A tryptophan on a β-strand marked the site studied on the target, small ribosomal subunit protein bS16 from the PVC group, with aliphatic, polar and charged side chains around it. The binder was a nanobody, and both chains were numbered sequentially rather than by antibody convention. All structures and binding outcomes were computed, and none was measured.

Target sequence: MALKIRLRQQGRRNHVVYRLVLADVESPRDGKYIELLGWYDPHSSINYQLKSERIFYWLERGAQLSSKAEALVKQGAPGVYSALLSKQEARKLVVRKKRRAYRQRRSTQREEAAKDATK

Starting nanobody: QVQLQESGGGLVQAGGSLRLSCAASGITIKDALLAWYRQTPGKQRERIAIIWGDFPPLYVDSVKGRFTISRDDAKNTMYLQMNSLIPEDTAVYYCNLIRFPPSGDEEFWGRGTQVTVSS

Computed backbone of the complex, before any changes:
């Protein structure tokens, strides 16, 4: 099951309260969701709240983050957003190390194969 | 039928305190988005405090530190404790409830209660 954090729109024209929710990636946009993580109301001066610790919990466990939800998290939970960026950079470093090791193994294998072929 | 009934308004001297109550009938408040609004003559009604689920309460800057929103789920009643009142707090105060059933958002308003702060 792949999980996604996304904004869910419900309500009438001019009275929309968006909800930030954890849902199955395959769920319909207006379908059942697993957990309410926050809300956003663009028509009010006090217009959002986020459950920063719950958002971080699910992101650590591999939940996807839609672009609209990412914008809200960046604005409303900047500490969570910074932690997400730091993890992405750390993951890139691990991937670079694995690719370097893989290339080194393939280079050694090609060198050994080339030696055998000259015989 | 859903009804929201405000009480606790009245005349108070500057520096004084009032506690507003909003008793709900025909609807459970526990999982609803609950808010207090206020309106002065000639101005738009403004949302000044919100409480929803286990989110921390949220306030506009003009009342932060002086007003406290709370709810008692057992009494199905929301409250606004108003301390250090100033003449600028004079307004009609309304309770507001929004719930989010699968069939669509439902919004309810109280009739309002007058708060007058004299200098």
């Amino acid at each position: 099951m792949a999980l996604k954090i996304r904004l869910r729109q419900q309500g009438r024209r001019n009275h929309v309260v968006y909800r930030l929710v954890l849902a199955d990636v395959e769920s319909p946009r207006d379908g059942k969701y697993i957990e309410l993580l926050g809300w956003y109301d663009p028509h009010s001066s006090i217009n959002y709240q986020l459950k920063s610790e719950r958002i971080f919990y699910w992101l650590e466990r591999g939940a996807q983050l839609s672009s609209k939800a990412e914008a809200l998290v960046k604005q409303g939970a900047p500490g969570v957003y910074s932690a997400l960026l730091s993890k992405q950079e750390a993951r890139k470093l691990v991937v670079r190390k694995k690719r370097r090791a893989y290339r080194q193994r393939r280079s050694t294998q090609r060198e050994e194969a080339a030696k055998d072929a000259t015989k | 039928q859903v009804q929201l009934q405000e009480s606790g308004g009245g005349l108070v001297q500057a520096g004084g305190s009032l506690r507003l109550s909003c008793a709900a009938s025909g609807i459970t408040i526990k999982d609803a988005l609950l808010a207090w609004y206020r309106q002065t003559p000639g101005k738009q009604r403004e949302r000044i405090a919100i409480i929803w689920g286990d989110f921390p309460p949220l306030y506009v800057d003009s009342v932060k530190g002086r007003f406290t929103i709370s709810r008692d789920d057992a009494k199905n009643t929301m409250y606004l404790q108003m301390n250090s009142l100033i003449p600028e707090d004079t307004a009609v105060y309304y309770c507001n409830l929004i719930r989010f059933p699968p069939s669509g958002d439902e919004e309810f308003w109280g009739r309002g209660t007058q708060v007058t702060v004299s200098s």

Initially, the binder's CDR2 covered that tryptophan, W39, and nearby target residues, while CDR3 reached target Q10 and R19. Framework R47 formed a salt bridge with target D41. Each candidate carried one replacement in the binder and was compared with the baseline, the best design so far.

## Candidate 1: P102→F

In predicted binding, P102→F was neither a gain nor a loss, and the baseline stood. The CDR3 proline had no steady contact, whereas phenylalanine lay against target G31, K32 and Y33, and binder E107 gained a hydrogen bond to target H15. These additions brought no evident benefit.

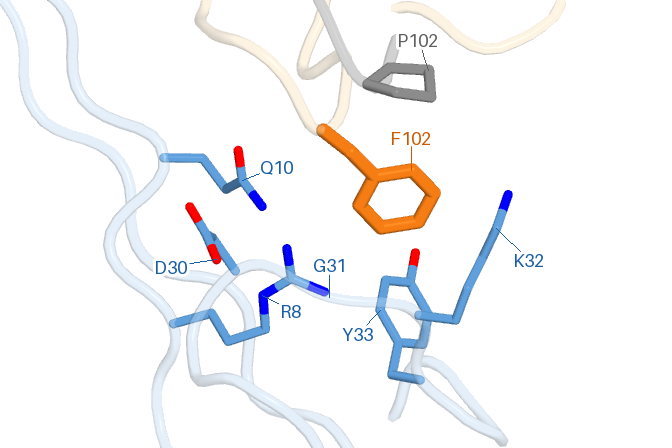
P102→F near target G31, K32 and Y33, with the old side chain gray, the new one orange and target residues blue. Only one of the repeated predictions is pictured each time, with dashes for its possible hydrogen bonds; some don't hold up in repeat predictions, and the text doesn't count them.

## Candidate 2: L58→N

Relative to the baseline, L58→N made the modelled interaction weaker. The CDR2 leucine had rested on target I46 and Q49, and the variant could not be placed reliably. A short polar amide probably covered the nonpolar I46 poorly.

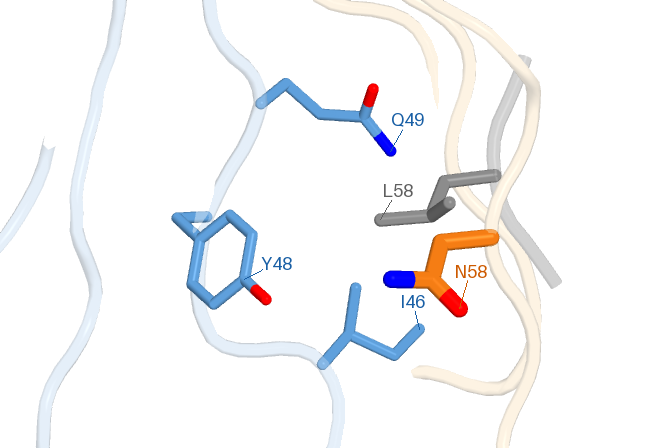
L58→N beside target I46, Y48 and Q49.

## Candidate 3: F55→G

The model indicated that F55→G weakened the interface. This CDR2 ring had touched target G38, W39, Q49, L50 and K51, and no dependable arrangement emerged without it. Glycine may have both removed packing and loosened the loop.

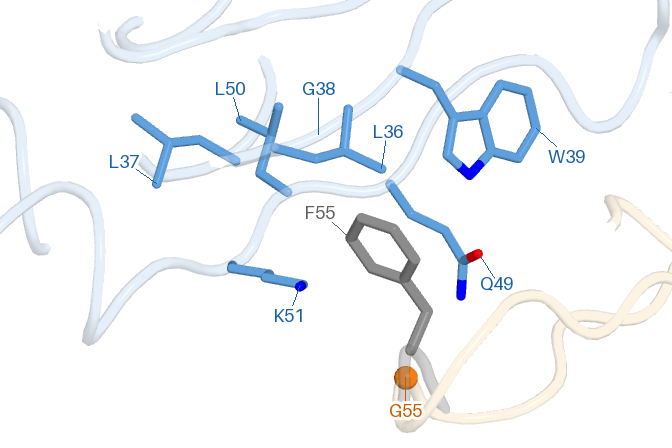
F55→G laid onto the earlier design's pose, with target W39, Q49 and K51.

## Candidate 4: F100→D

For computed binding, F100→D was a step backward. The CDR3 phenylalanine had leaned on target R19, and the variant's placement was uncertain. Although aspartate can pair with arginine, a broad nonpolar face apparently served better here.

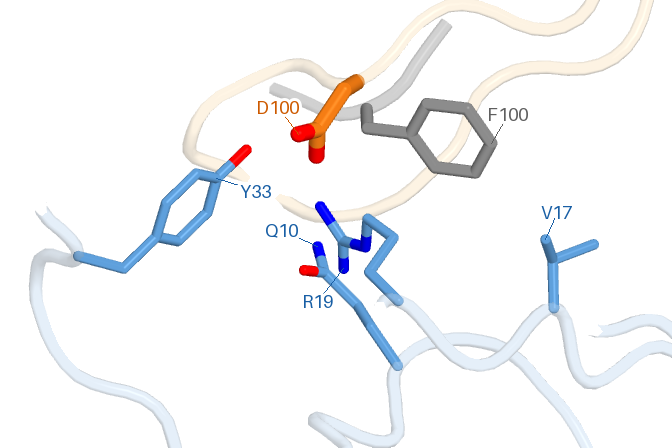
F100→D laid onto the earlier design's pose, with target Q10, V17 and R19.

## Candidate 5: L58→S

Compared with the baseline, L58→S gave a weaker predicted interaction. Leucine's packing on target I46 and Q49 gave way to an unresolved complex. Like asparagine, serine probably offered too little hydrocarbon for this patch.

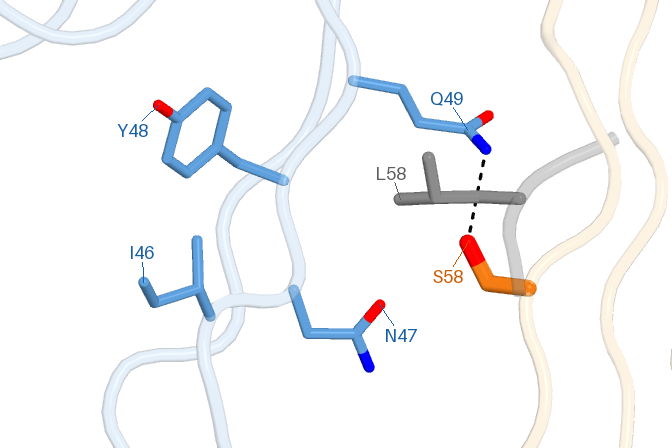
L58→S beside target I46, N47, Y48 and Q49.

## Candidate 6: F55→V

In the model, F55→V strengthened the interface, and it entered the baseline. Valine kept contact with target Q49 and K51 but gave up G38, W39 and L50, while binder W52 gained target L37. A compact branched residue may have left W52 more room while providing support that glycine could not.

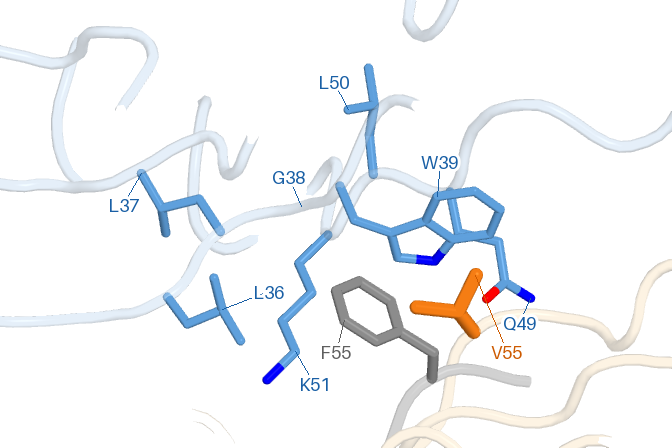
F55→V among target L37, W39, Q49 and K51.

## Candidate 7: W52→F

In terms of predicted binding, W52→F was a large step backward. The CDR2 tryptophan had spanned target L36 through W39, as well as Q49 and K51. The variant had no trustworthy placement, suggesting that the larger indole mattered for bridging these strands.

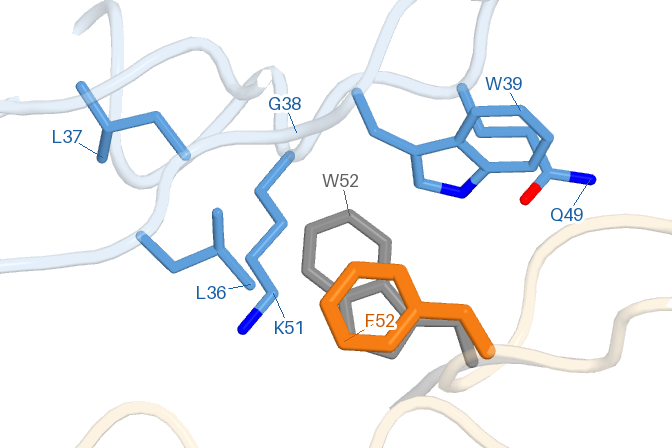
W52→F against target L36, W39, Q49 and K51.

## Candidate 8: W52→N

Against the baseline, W52→N made the computed interaction far weaker. With tryptophan's broad cover around target G38 and W39 removed, the binder's position was left in doubt. A small amide presumably could not replace that surface.

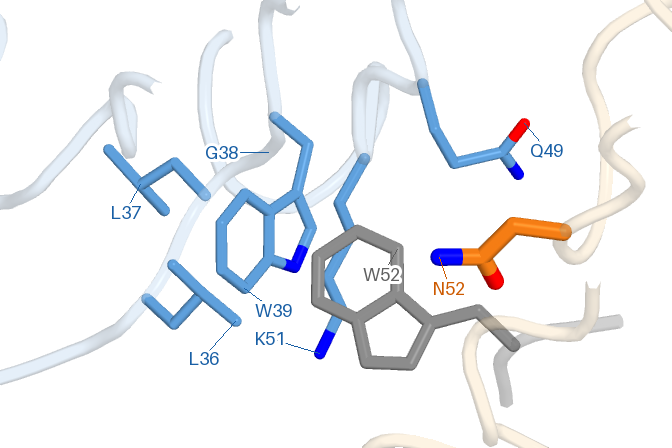
W52→N against target L36, G38, W39 and Q49.

## Candidate 9: E107→V

Modelling showed E107→V greatly weakening the interface. In the baseline, this CDR3 glutamate formed a salt bridge with target R12, whereas valine yielded no credible complex. Losing negative charge near a basic loop was a plausible cause.

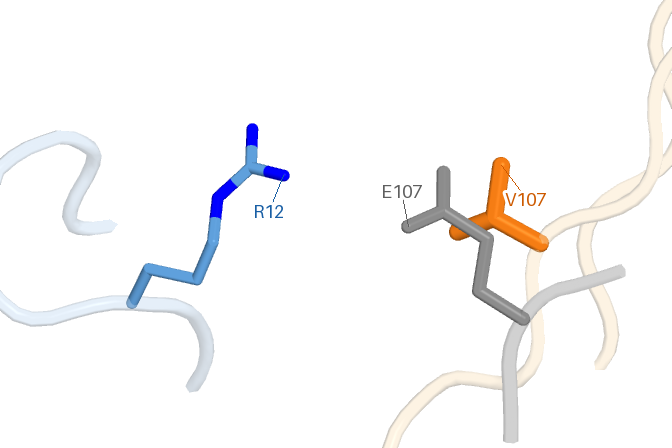
E107→V near target R12.

## Candidate 10: L33→W

For expected binding, L33→W was a setback. The CDR1 leucine had packed against target W39, and the variant's orientation could not be established. A rigid indole may have been too bulky beside the target's own.

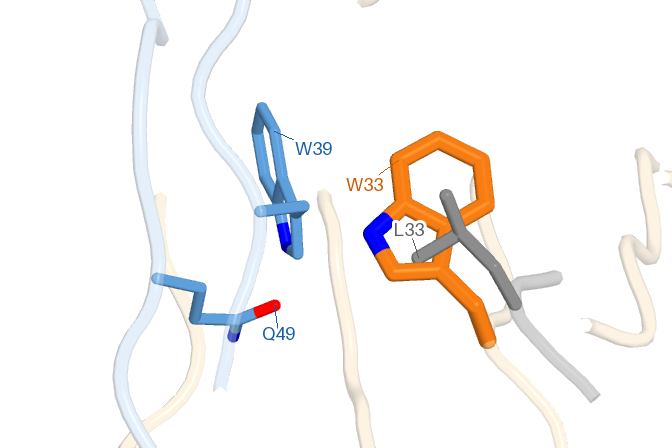
L33→W beside target W39 and Q49.

## Candidate 11: E107→D

Relative to the baseline, E107→D left the predicted interaction about as strong, and glutamate was retained. The shorter aspartate lost the salt bridge to target R12 and made no lasting contact. Taken with the valine result, this suggested that charge or polarity mattered more than the bridge itself.

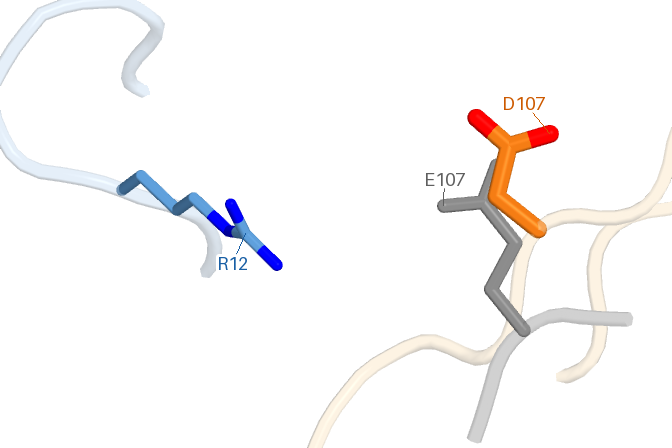
E107→D near target R12.

## Candidate 12: L33→F

According to the model, L33→F weakened the interface severely. Leucine had met target W39, but phenylalanine gave no settled geometry. Since the larger tryptophan had cost less, size alone did not explain the result.

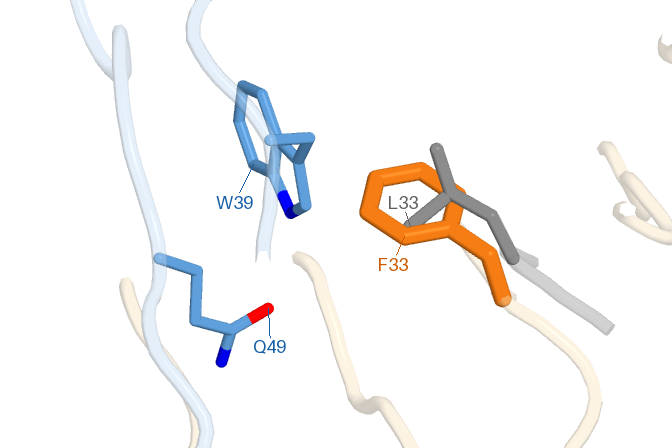
L33→F beside target W39 and Q49.

## Candidate 13: P101→I

In computed binding, P101→I was an improvement and was carried forward. The CDR3 proline had no consistent partner, whereas isoleucine made a backbone hydrogen bond to target R19. Removing the proline ring frees an amide and relaxes the main chain, either of which may have permitted the bond.

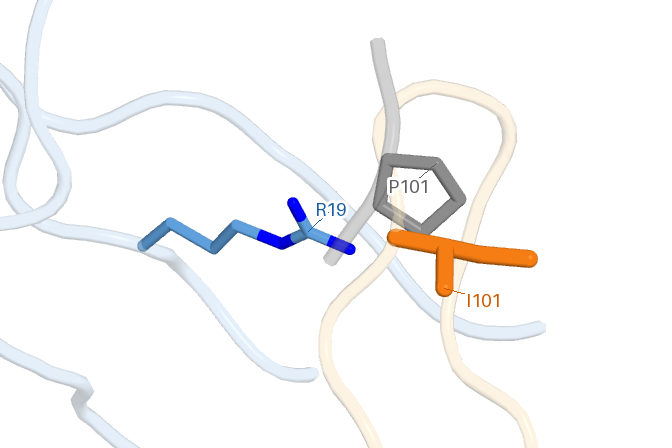
P101→I next to target R19.

## Candidate 14: L33→T

Compared with the baseline, L33→T made the modelled interaction much weaker. No reliable complex replaced the one in which leucine touched target W39. Threonine, short and branched near the backbone, perhaps could not reach the ring.

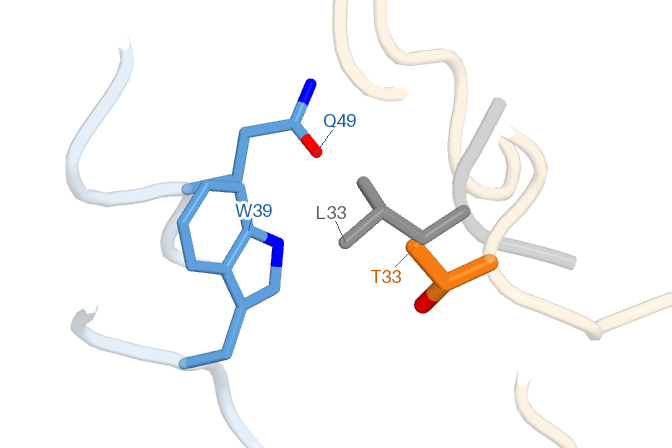
L33→T beside target W39 and Q49.

## Candidate 15: L58→I

The model suggested that L58→I left the interface intact, and the baseline was unchanged. Isoleucine met target I46 and Q49 just as leucine had, so the position of the branch seemed unimportant given similar hydrocarbon bulk.

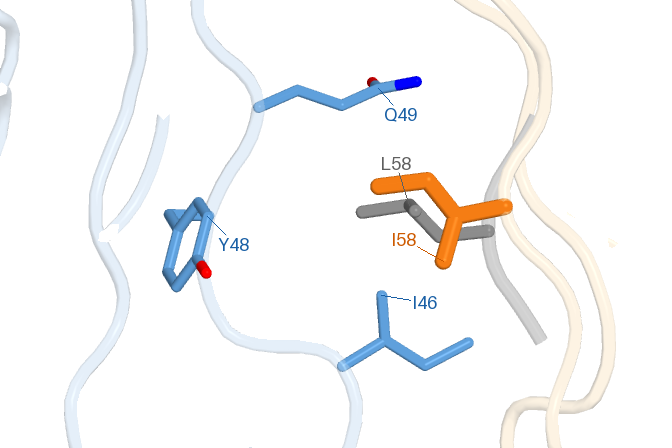
L58→I beside target I46, Y48 and Q49.

## Candidate 16: L58→K

For predicted binding, L58→K was an advance and joined the baseline. Lysine kept target I46, exchanged Q49 for Y48 and hydrogen-bonded to the Y48 backbone. Its long chain apparently supplied the packing that asparagine and serine lacked, while adding a polar tip. Elsewhere, binder R47 shifted its packing from target W39 to I46, and binder V55 gained target L50.

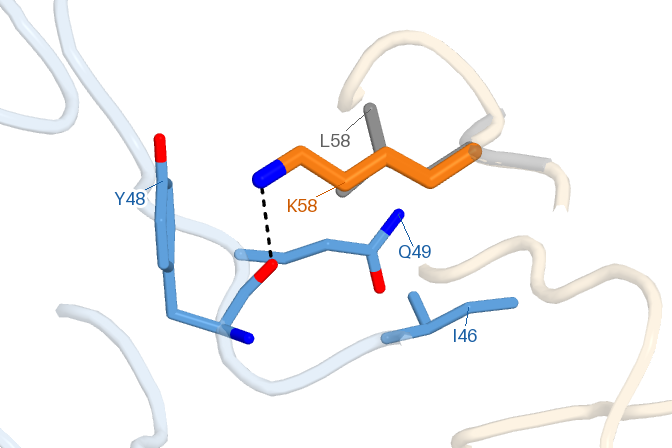
L58→K beside target I46, Y48 and Q49.

## Candidate 17: L33→K

Relative to the baseline, L33→K made the computed interaction stronger, and it was kept. Lysine lay on target W39 as leucine had, while binder R47 stopped packing on target I46, so the contacts did not explain the gain. A flexible, positively charged chain may have suited the indole face better than rings or threonine did.

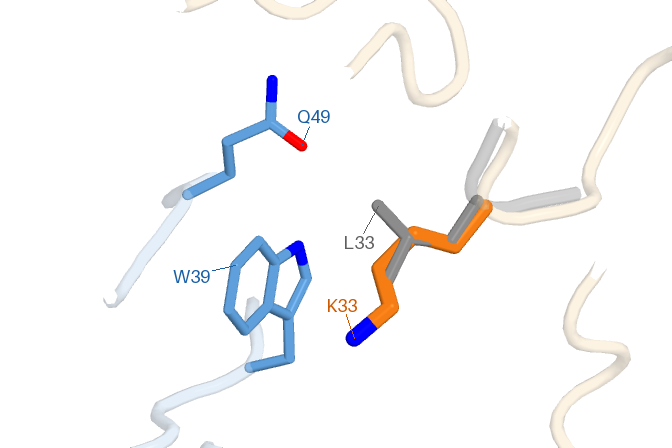
L33→K beside target W39 and Q49.

## Candidate 18: W52→F

Applied to the updated baseline, W52→F weakened the modelled interface. This time phenylalanine retained tryptophan's partners, target L36, G38, W39, Q49 and K51, and binder I50 gained a backbone hydrogen bond to target Q49. The smaller ring probably covered the same residues less fully.

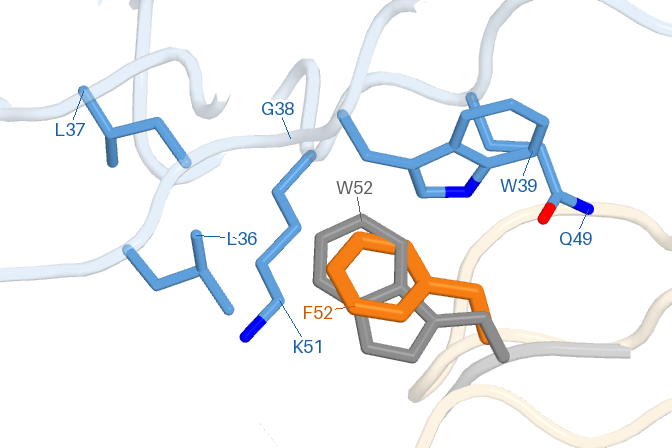
W52→F against target L36, G38, W39, Q49 and K51.

## Candidate 19: I50→S

In predicted binding, I50→S was a major loss. The CDR2 isoleucine had packed against target W39, I46 and Q49. Serine kept I46 and hydrogen-bonded to Q49 through both backbone and side chain, but lost W39. The new bonds apparently did not repay the missing nonpolar packing.

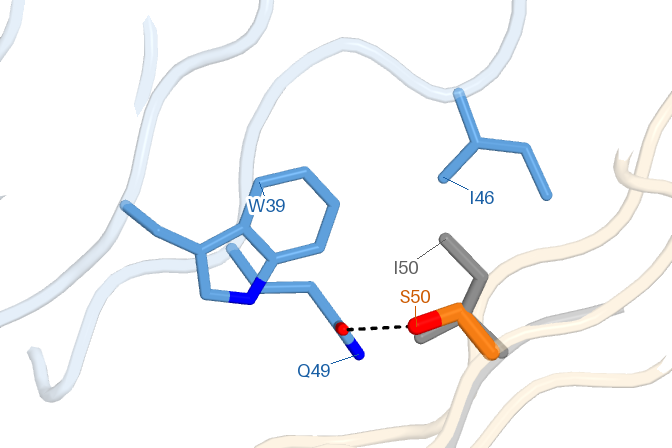
I50→S among target W39, I46 and Q49.

## The resulting design and the target's preferences

The best design combined F55→V, P101→I, L58→K and L33→K. It was predicted to bind far better than the starting nanobody, and its interface was modelled with confidence.

Final sequence: QVQLQESGGGLVQAGGSLRLSCAASGITIKDAKLAWYRQTPGKQRERIAIIWGDVPPKYVDSVKGRFTISRDDAKNTMYLQMNSLIPEDTAVYYCNLIRFIPSGDEEFWGRGTQVTVSS

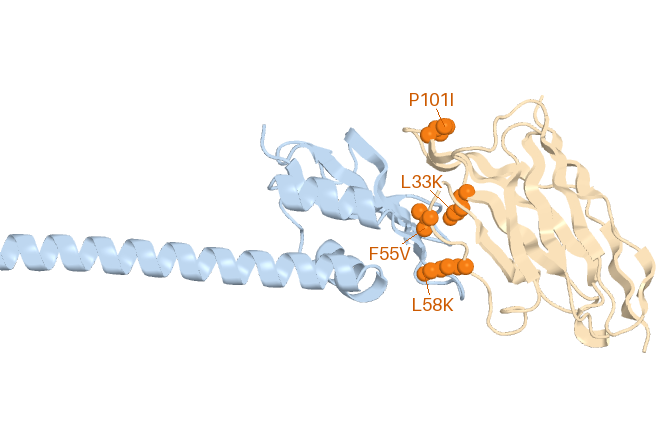
The whole final complex, with the target pale blue, the binder pale orange and side chains that differ from the start as orange spheres.

The predictions favored a nonpolar CDR2 core over target W39, I46 and Q49, with tryptophan at binder position 52, isoleucine at 50 and compact valine at 55. Beside it they favored lysines at 33 and 58, whose long chains lay on target W39 and I46 respectively. Binder R47, never varied, held target D41, S44 and the I46 backbone.

In CDR3, they favored aromatic F100 and isoleucine over proline at 101. Both engaged target R19, as did binder G104 and D105 in the final complex. Either acidic residue served at binder position 107.

The replacements to avoid, on these predictions, were smaller side chains at binder position 52, short polar ones at 50 or 58, glycine at 55, aspartate at 100, valine at 107, and aromatic rings or threonine at 33.